User: The target is the sulfurtransferase TusB: MTLHIITRSDTQSQSIHHCLSFIGENDILLFIEDGTYCILNNALSKQMHDKNIQCYYLQADLVARGLTTTNNTKVVDYRAFVTLTENHHPSQTWG
The starting antibody Fv is: VH: EVQLVESGGGLVKPGGSLKLSCTASGFSFDLYDMSWVRQTPEKRLEWVAFINLLSSQTYYPDTVKGRFTISRDNAENTLYLQMSSLKSEDTAIYYCARDKNPYLDYWGLGTTLTVSS VL: DIQMTQSPSSLSASLGGRVTITCKASQDINKYLAWYQHKPGKGPRLLIHYADILAPGIPSRFSGSGSGRDYSFSISNLEPEDVATYYCLQDYDGYSFGAGTKLELK

The two are predicted to dock like this:
Amino acid sequence: MTLHIITRSDTQSQSIHHCLSFIGENDILLFIEDGTYCILNNALSKQMHDKNIQCYYLQADLVARGLTTTNNTKVVDYRAFVTLTENHHPSQTWG
Amino acid sequence: EVQLVESGGGLVKPGGSLKLSCTASGFSFDLYDMSWVRQTPEKRLEWVAFINLLSSQTYYPDTVKGRFTISRDNAENTLYLQMSSLKSEDTAIYYCARDKNPYLDYWGLGTTLTVSS
Amino acid sequence: DIQMTQSPSSLSASLGGRVTITCKASQDINKYLAWYQHKPGKGPRLLIHYADILAPGIPSRFSGSGSGRDYSFSISNLEPEDVATYYCLQDYDGYSFGAGTKLELK
């Protein structure tokens, strides 16, 4: 299991598309910073469903960008983000 | 294989309290969000609680908010539902479910709560 | 709250036949809809998520479709093992289930 961290939006960079070509079914995808703008892209949402990928958004970065969420938007706060990156799981940053 | 086993159901009088447990195995429990869903005697399914992987975020519908508390112990691979101020309409089979963000992909066998005088 | 209207409430069909169940949401749910099979004494089993994606290990005789507020679920080549109650679930905003459809074989 690998934690993949996306820091750039789908319009700023190809990094999300590169990540999706590499990511395994049991990996976790975490959007932070401008990566949180990927929430607006329904084609990416379909791709993540097709690959059965868990994804999370850093709550503070969604709020800072005024991005609309639902109660089902899976978020982590800053403490949870730090804990995820400090756990002994492999991680990869894209962006 | 993924397994979720609920326990702690029983018969409780109105106004009473009960704590349900769900033991997880066959997957890395600490990497998944979890939910409780209940099935009423009328066979309706109702979501009742959500907790994220680190217990930093919980959600409840208005029907149980303030009366039910979801919690987890990742070291023991166990999910809990503490229920208080129980009403007859809380009578149901309670399932724990693994949340694969946003869909519920594996469910337990359920444990039955009956709230009756 | 998002309301899900599932129909029919029950149906009977012949072995080897085909059935279709529908769910209508009270608002656009952007394909965030799942379908579950539930048999007595067992937990619900995920069949389809995101309206039309088969869950791992689910046979292709199960299928889903739809968008916006209107969604359909079909089982072809009905087998005895398909006797169950079927539920839709919206997972767009909160979780709301349809009332269920009880399937029986003639």
Where do they meet?

Expert: The heavy chain covers the target's strand around Gln54 and Tyr56 and reaches a helix at Ala80 and Thr83. The light chain faces another helix, at Lys46 and His49, and the loop around Asn72. Antibody residues carry H: or L: and are numbered sequentially along each chain; unprefixed residues are the target's. All structures and changes in binding here are computed, not measured.

User: What about H:Lys100 to Ser, L:Asn30 to Ser, L:Tyr32 to His and L:Gly94 to Asn?

Expert: Predicted stability is about the same, so the start remains the incumbent, the best design so far, on which each mutant is built. The serines give up hydrogen bonds to the Asn52 backbone and Asn42, while L:Asn94 gains one to Asn71. L:His32 stays peripheral. Gains and losses may cancel.

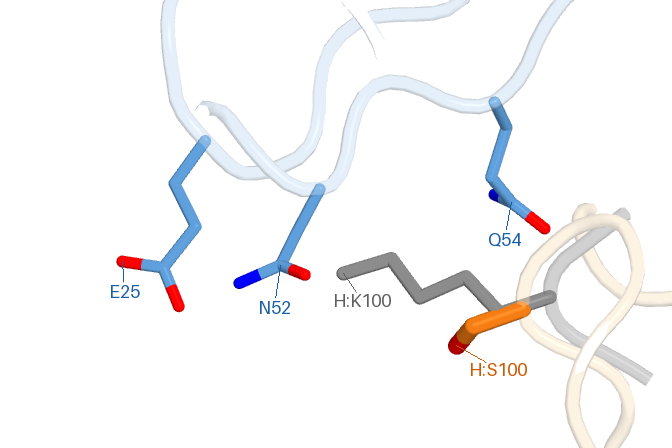
H:Lys100 to Ser near Glu25, Asn52 and Gln54, with the old side chain gray, the new orange and target residues blue. In every panel, a dashed line is a polar contact in that particular model; the discussion ignores those that don't recur across predictions.

User: And H:Tyr32 to Asp, H:Tyr103 to Val, L:Tyr50 to His and L:Asp93 to Leu?

Expert: This mutant is predicted to destabilize the complex greatly. It replaces rings resting on Gln54, His49 and Lys46, plus an aspartate hydrogen-bonded to Asn71. No reliable pose emerges, so the new contacts are unknown, and no single replacement can be blamed.

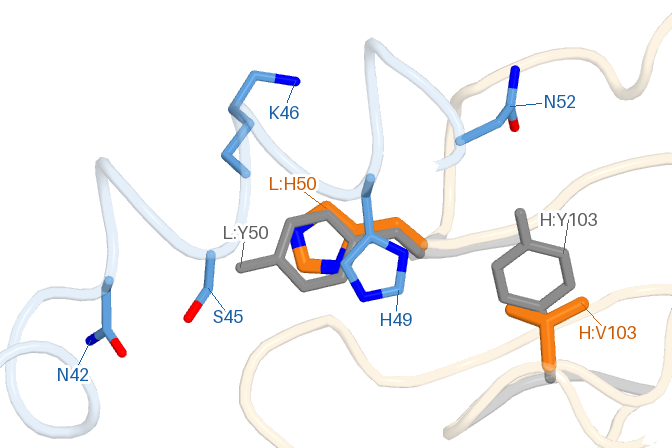
L:Tyr50 to His and H:Tyr103 to Val, overlaid on the earlier pose near Lys46, His49 and Asn52.

User: H:Asn101 to Leu, L:Tyr50 to Ser, L:Pro56 to Phe and L:Gly94 to Asp?

Expert: Strong destabilization is predicted. Leucine's side chain cannot reproduce the asparagine's hydrogen bond to the Cys55 backbone, and serine offers Lys46 and His49 much less surface than tyrosine. Either could matter, but the mutant's placement is uncertain.

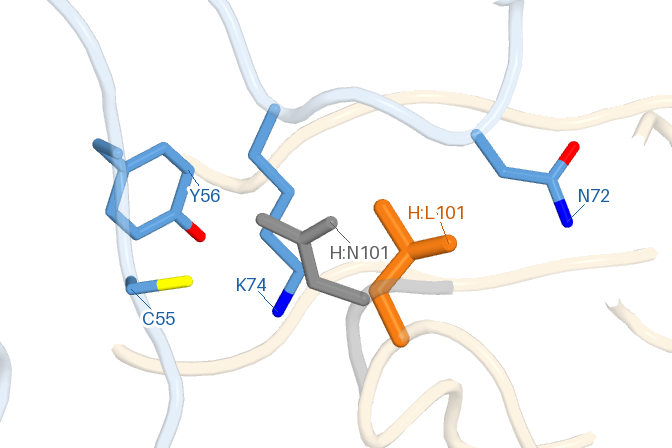
H:Asn101 to Leu near Cys55, Tyr56 and Lys74.

User: What does H:Asn101 to Asp do alone?

Expert: It is predicted to destabilize the complex. Asparagine bonds to the Cys55 backbone and lies against Lys74. Aspartate has a similar shape but is charged and lacks the amide's hydrogen-bond donor. The site may prefer a small neutral amide despite the nearby lysine, though no dependable pose confirms this.

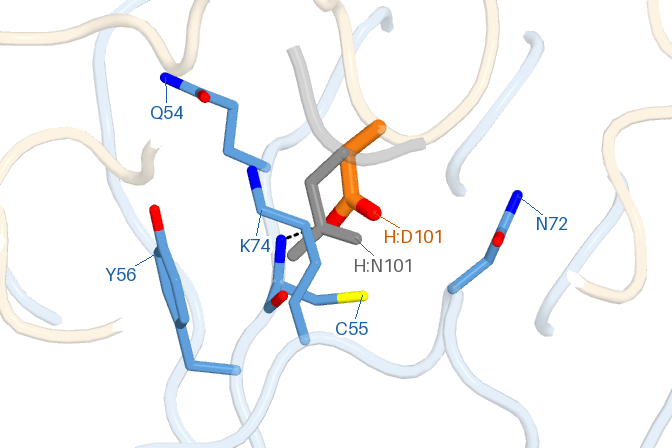
H:Asn101 to Asp near Gln54, Cys55 and Lys74.

User: And L:Tyr50 to Leu alone?

Expert: That one replacement is predicted to destabilize the complex sharply. The new contacts are unresolved, but tyrosine lies against Lys46 and His49, and its broad, flat ring with a polar tip probably suits them in a way that branched, aliphatic leucine cannot.

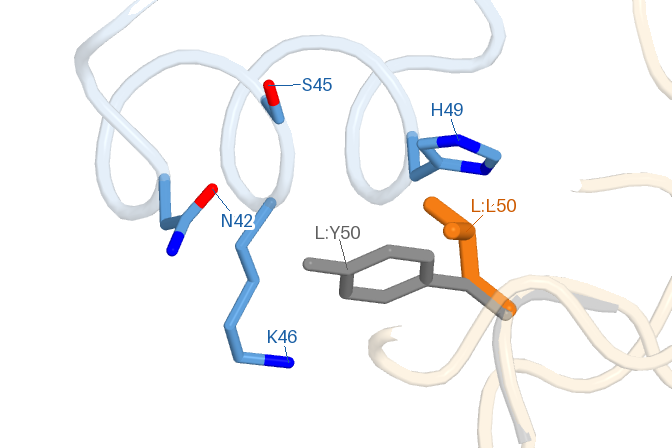
L:Tyr50 to Leu, overlaid on the earlier pose near Lys46 and His49.

User: How about H:Asn52 to Ser, H:Leu54 to Phe, L:Tyr50 to Leu and L:Gly94 to Leu?

Expert: The prediction is a much less stable complex, with no trustworthy pose. Losing L:Tyr50 could account for that by itself, so little can be learned about the others, including phenylalanine where H:Leu54 meets Ala80 and Thr83.

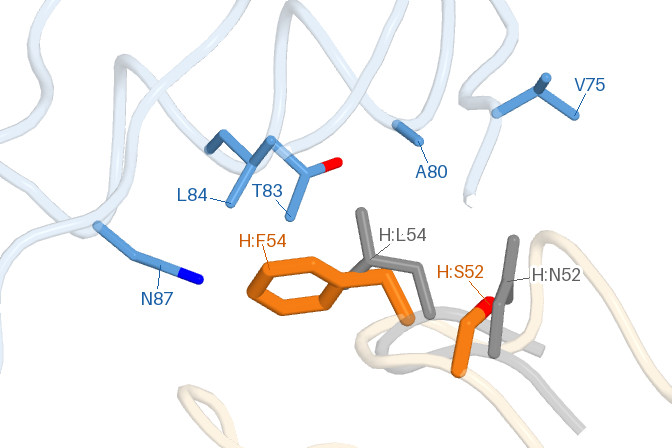
H:Leu54 to Phe and H:Asn52 to Ser near Val75, Ala80 and Thr83.

User: H:Phe50 to Gln?

Expert: Modelled stability hardly moves. Phenylalanine rests against Lys74, whereas glutamine only grazes it, and the salt bridge from L:Asp52 to Lys46 also disappears. Neither contact appears essential.

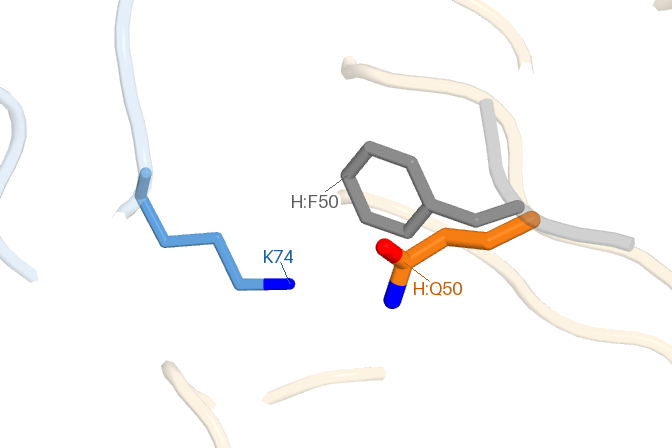
H:Phe50 to Gln beside Lys74.

User: What happens with H:Leu31 to Asn?

Expert: It is predicted to be roughly neutral. Asparagine keeps the Met1 contact and the backbone hydrogen bond to Gln54, trading packing against Ile28 and His89 for a hydrogen bond to His88. Elsewhere, H:Leu54 gains Leu84 and H:Asn101 loses its Cys55 bond. Polar and nonpolar side chains both seem acceptable at H:31.

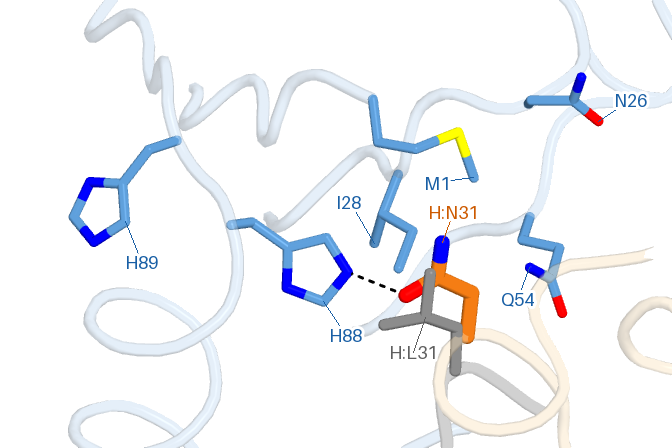
H:Leu31 to Asn near Met1, Ile28, His88 and His89.

User: H:Tyr32 to Phe?

Expert: No real change in stability is predicted. Both rings lie against Gln54, suggesting that the hydroxyl adds little.

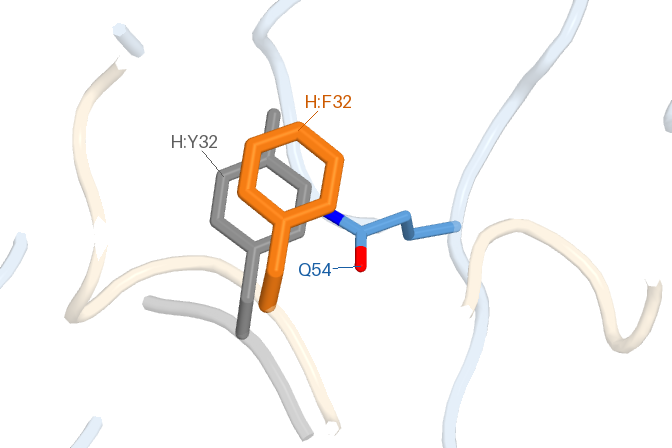
H:Tyr32 to Phe beside Gln54.

User: What of L:His49 to Lys, L:Ile53 to Glu, L:Pro56 to Asn and L:Tyr95 to Gln?

Expert: Together they are predicted to destabilize the complex severely. In the incumbent, L:His49 hydrogen-bonds to the target's His49 and Asn52, L:Tyr95 bonds to Lys74, and L:Ile53 sits against His49 and Asp50. Glutamate might repel Asp50, but without a credible pose that is conjecture.

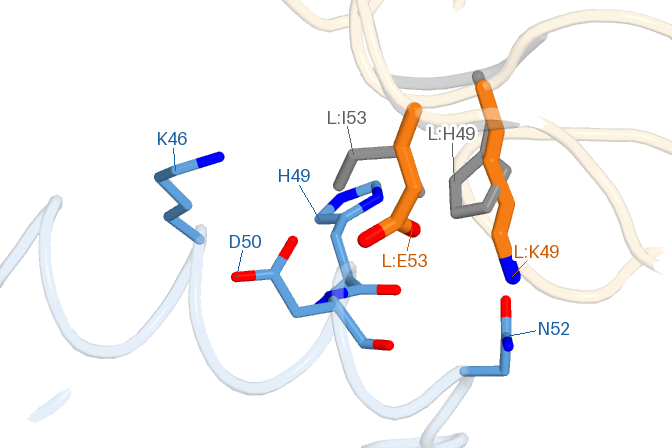
L:Ile53 to Glu and L:His49 to Lys, overlaid on the earlier pose near His49, Asp50 and Asn52.

User: And L:His49 to Ala by itself?

Expert: The complex is expected to be about as stable as before. Alanine loses this framework residue's packing and its hydrogen bonds to His49 and Asn52, so even a well-connected side chain can apparently be dispensable.

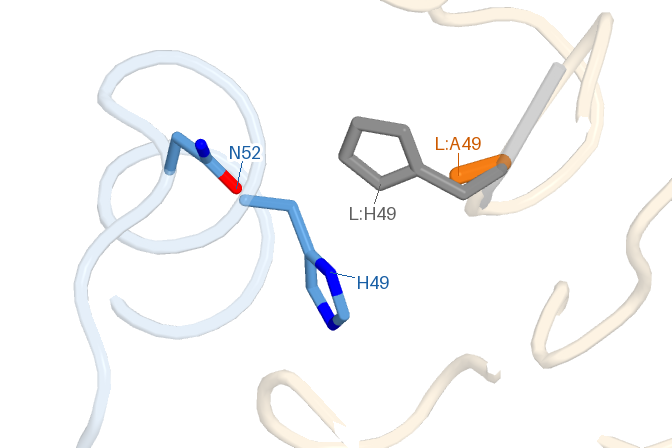
L:His49 to Ala near the target's His49 and Asn52.

User: L:Pro56 to Ser?

Expert: Predicted stability holds level. Proline only brushes Asn52, and serine makes no lasting contact, as fits a position at the rim. Some packing by H:Leu31 and H:Asp33 also lapses without evident cost.

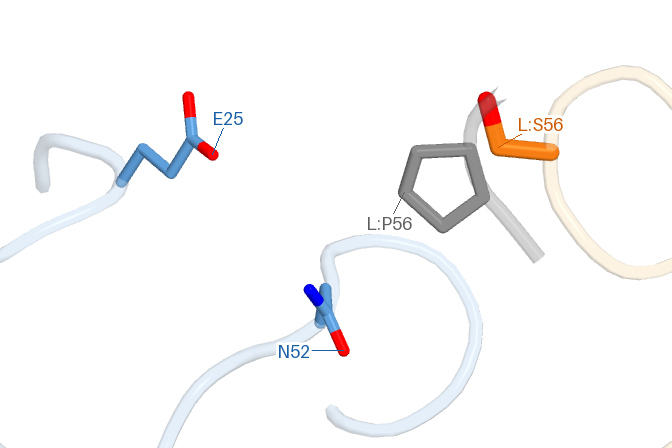
L:Pro56 to Ser near Glu25 and Asn52.

User: What about H:Leu54 to Ile?

Expert: This is predicted to stabilize the complex, and it becomes the incumbent. Isoleucine keeps Ala80 and Thr83 and adds Arg79, so branching nearer the backbone may fit this helix better. Contacts also rearrange elsewhere: H:Ser56 gains a hydrogen bond to Asp77 and H:Tyr59 meets Asn72, while H:Leu53 leaves Tyr56 and H:Asp99 loses its salt bridge to Lys74. The benefit need not be purely local.

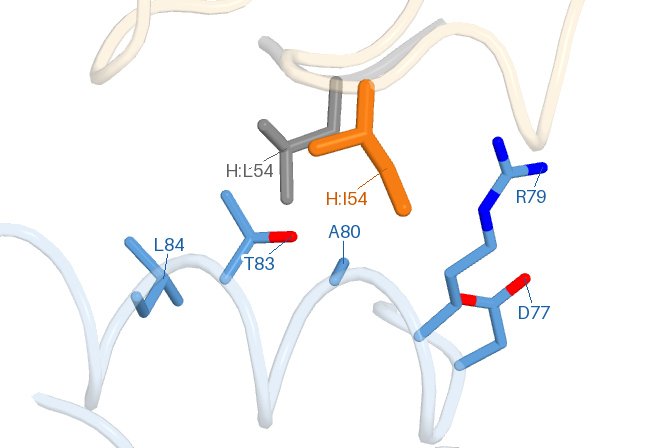
H:Leu54 to Ile near Arg79, Ala80 and Thr83.

User: H:Gln57 to Phe, H:Asp99 to Tyr, L:Tyr32 to Phe and L:Ile53 to Phe?

Expert: A large destabilization is predicted. In the new incumbent, H:Gln57 hydrogen-bonds to the Val75 backbone and L:Tyr32 to Lys74, and phenylalanine side chains can do neither. Added bulk might also crowd His49 and Asp50, where L:Ile53 sits, but the mutant cannot be placed reliably.

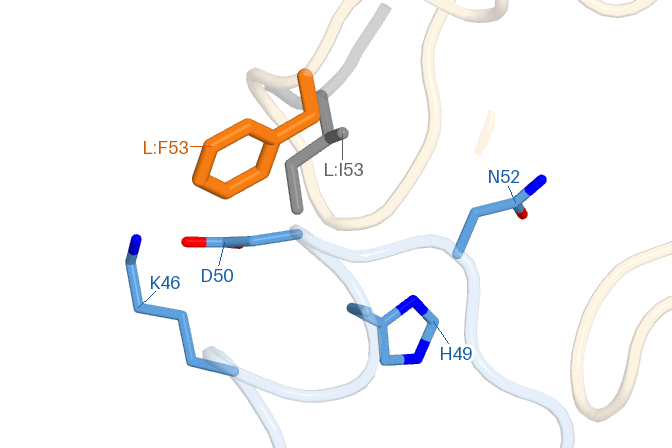
L:Ile53 to Phe near His49 and Asp50.

User: How do H:Tyr32 to Phe, H:Leu53 to Met, H:Ile54 to Phe and H:Pro102 to Thr fare?

Expert: They are predicted to stabilize the complex, and all four carry forward. The pose shifts. H:Phe54 leaves Arg79 but spans Val76, Ala80, Thr83 and Leu84, a largely nonpolar patch suited to a broad ring. Flexible H:Met53 reaches Tyr56, whereas leucine lies on Leu84. H:Thr102 meets Asn72 in place of proline's Lys74 contact, and H:Phe32 keeps Gln54.

Meanwhile, H:Asp33 and H:Asp99 form salt bridges with Lys74, and H:Asn101 adds a bond to the Ile53 backbone. Fuller packing and charge pairing plausibly both help, but the credit belongs to the set.

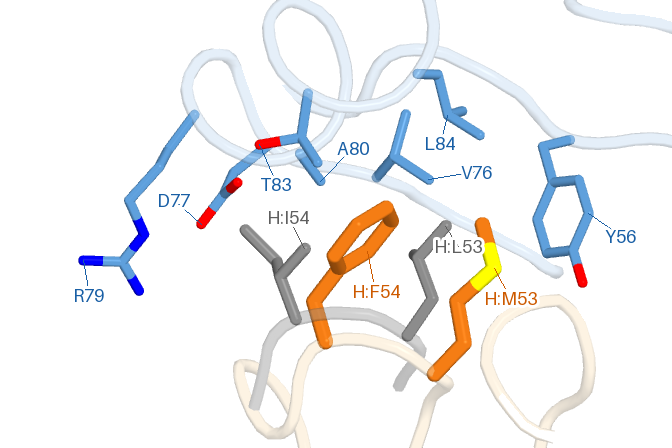
H:Ile54 to Phe and H:Leu53 to Met near Tyr56, Val76, Ala80, Thr83 and Leu84.

User: H:Lys100 to Arg?

Expert: Computed stability is essentially unchanged, so the incumbent stays. Arginine keeps the bond to the Asn52 backbone and adds one to the Glu25 backbone. It loses packing against Gln54, and H:Thr102 leaves Asn72, perhaps offsetting that gain.

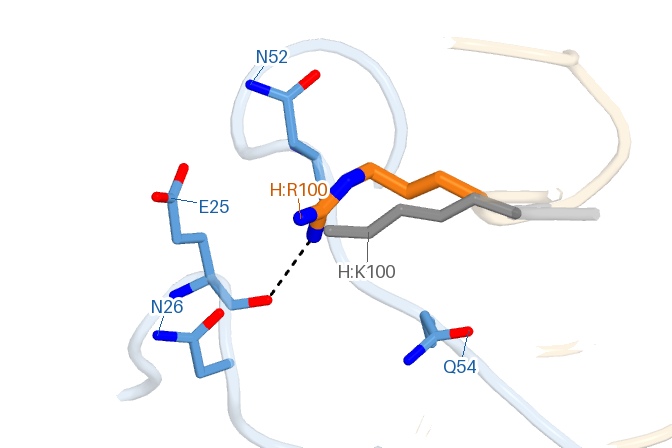
H:Lys100 to Arg near Glu25, Asn52 and Gln54.

User: And H:Phe32 to Tyr, H:Asn101 to Gln, H:Tyr103 to Arg and L:Ile53 to Pro?

Expert: This combination is predicted to destabilize the complex. The longer H:Gln101 keeps the bond to the Cys55 backbone but loses the one to Ile53, and L:Pro53 gives up isoleucine's packing against His49 and Asp50. H:Tyr32 still meets Gln54. H:Arg103 adds bonds to the His49 and Ile53 backbones, but the losses seem to outweigh them.

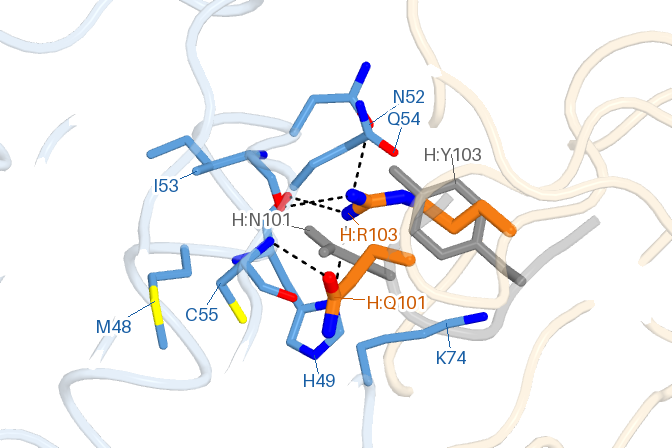
H:Asn101 to Gln and H:Tyr103 to Arg near His49, Asn52, Ile53 and Cys55.

User: What about H:Asp99 to Asn, H:Lys100 to Arg, H:Tyr103 to Arg and H:Leu104 to Phe?

Expert: Stabilization is predicted, making this mutant the incumbent. H:Arg100 again bonds to the Glu25 and Asn52 backbones, although that replacement is neutral alone. H:Arg103 keeps tyrosine's hydrogen bond to Asn52 but leaves His49, which L:Tyr32 now covers, and L:Tyr95 gains Asn72. H:Asn99 loses the Lys74 salt bridge, while H:Phe104, like leucine, has no persistent target contact. These contacts do not clearly explain the gain.

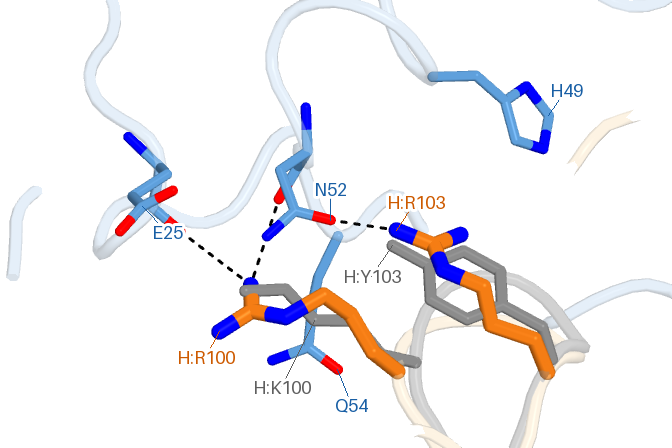
H:Lys100 to Arg and H:Tyr103 to Arg near Glu25, His49, Asn52 and Gln54.

User: Which design is best overall?

Expert: It is this incumbent: VH: EVQLVESGGGLVKPGGSLKLSCTASGFSFDLFDMSWVRQTPEKRLEWVAFINMFSSQTYYPDTVKGRFTISRDNAENTLYLQMSSLKSEDTAIYYCARNRNTRFDYWGLGTTLTVSS VL: DIQMTQSPSSLSASLGGRVTITCKASQDINKYLAWYQHKPGKGPRLLIHYADILAPGIPSRFSGSGSGRDYSFSISNLEPEDVATYYCLQDYDGYSFGAGTKLELK

Its complex is predicted to be far more stable than the starting one, with a confidently modelled interface. It carries H:Phe32, H:Met53, H:Phe54, H:Asn99, H:Arg100, H:Thr102, H:Arg103 and H:Phe104, and the light chain is unchanged.

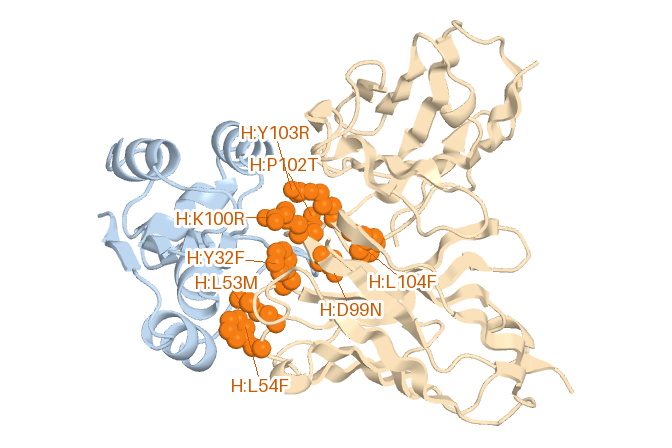
The whole final complex, with the target pale blue, the binder pale orange and side chains differing from the start as orange spheres.

User: So what does this target want from a binder?

Expert: The predictions favor keeping L:Tyr50 against Lys46 and His49, and the short amide of H:Asn101 against the backbone around Cys55. They also favor a hydrophobic residue at H:54 for the Ala80 patch: isoleucine helps alone, and phenylalanine works in a set that includes H:Met53 on Tyr56.

With less direct support, they favor a ring at H:32 on Gln54, an acid at H:33 for Lys74, isoleucine at L:53, and long hydrogen-bond donors at H:100 and H:103 near Asn52. H:31, H:50, L:49 and L:56 each tolerate the single replacement tried.

The clearest things to avoid are leucine at L:50 and aspartate at H:101. Other replacements at those positions, and those at L:53, occur only in combinations predicted to destabilize the complex, so they call for caution.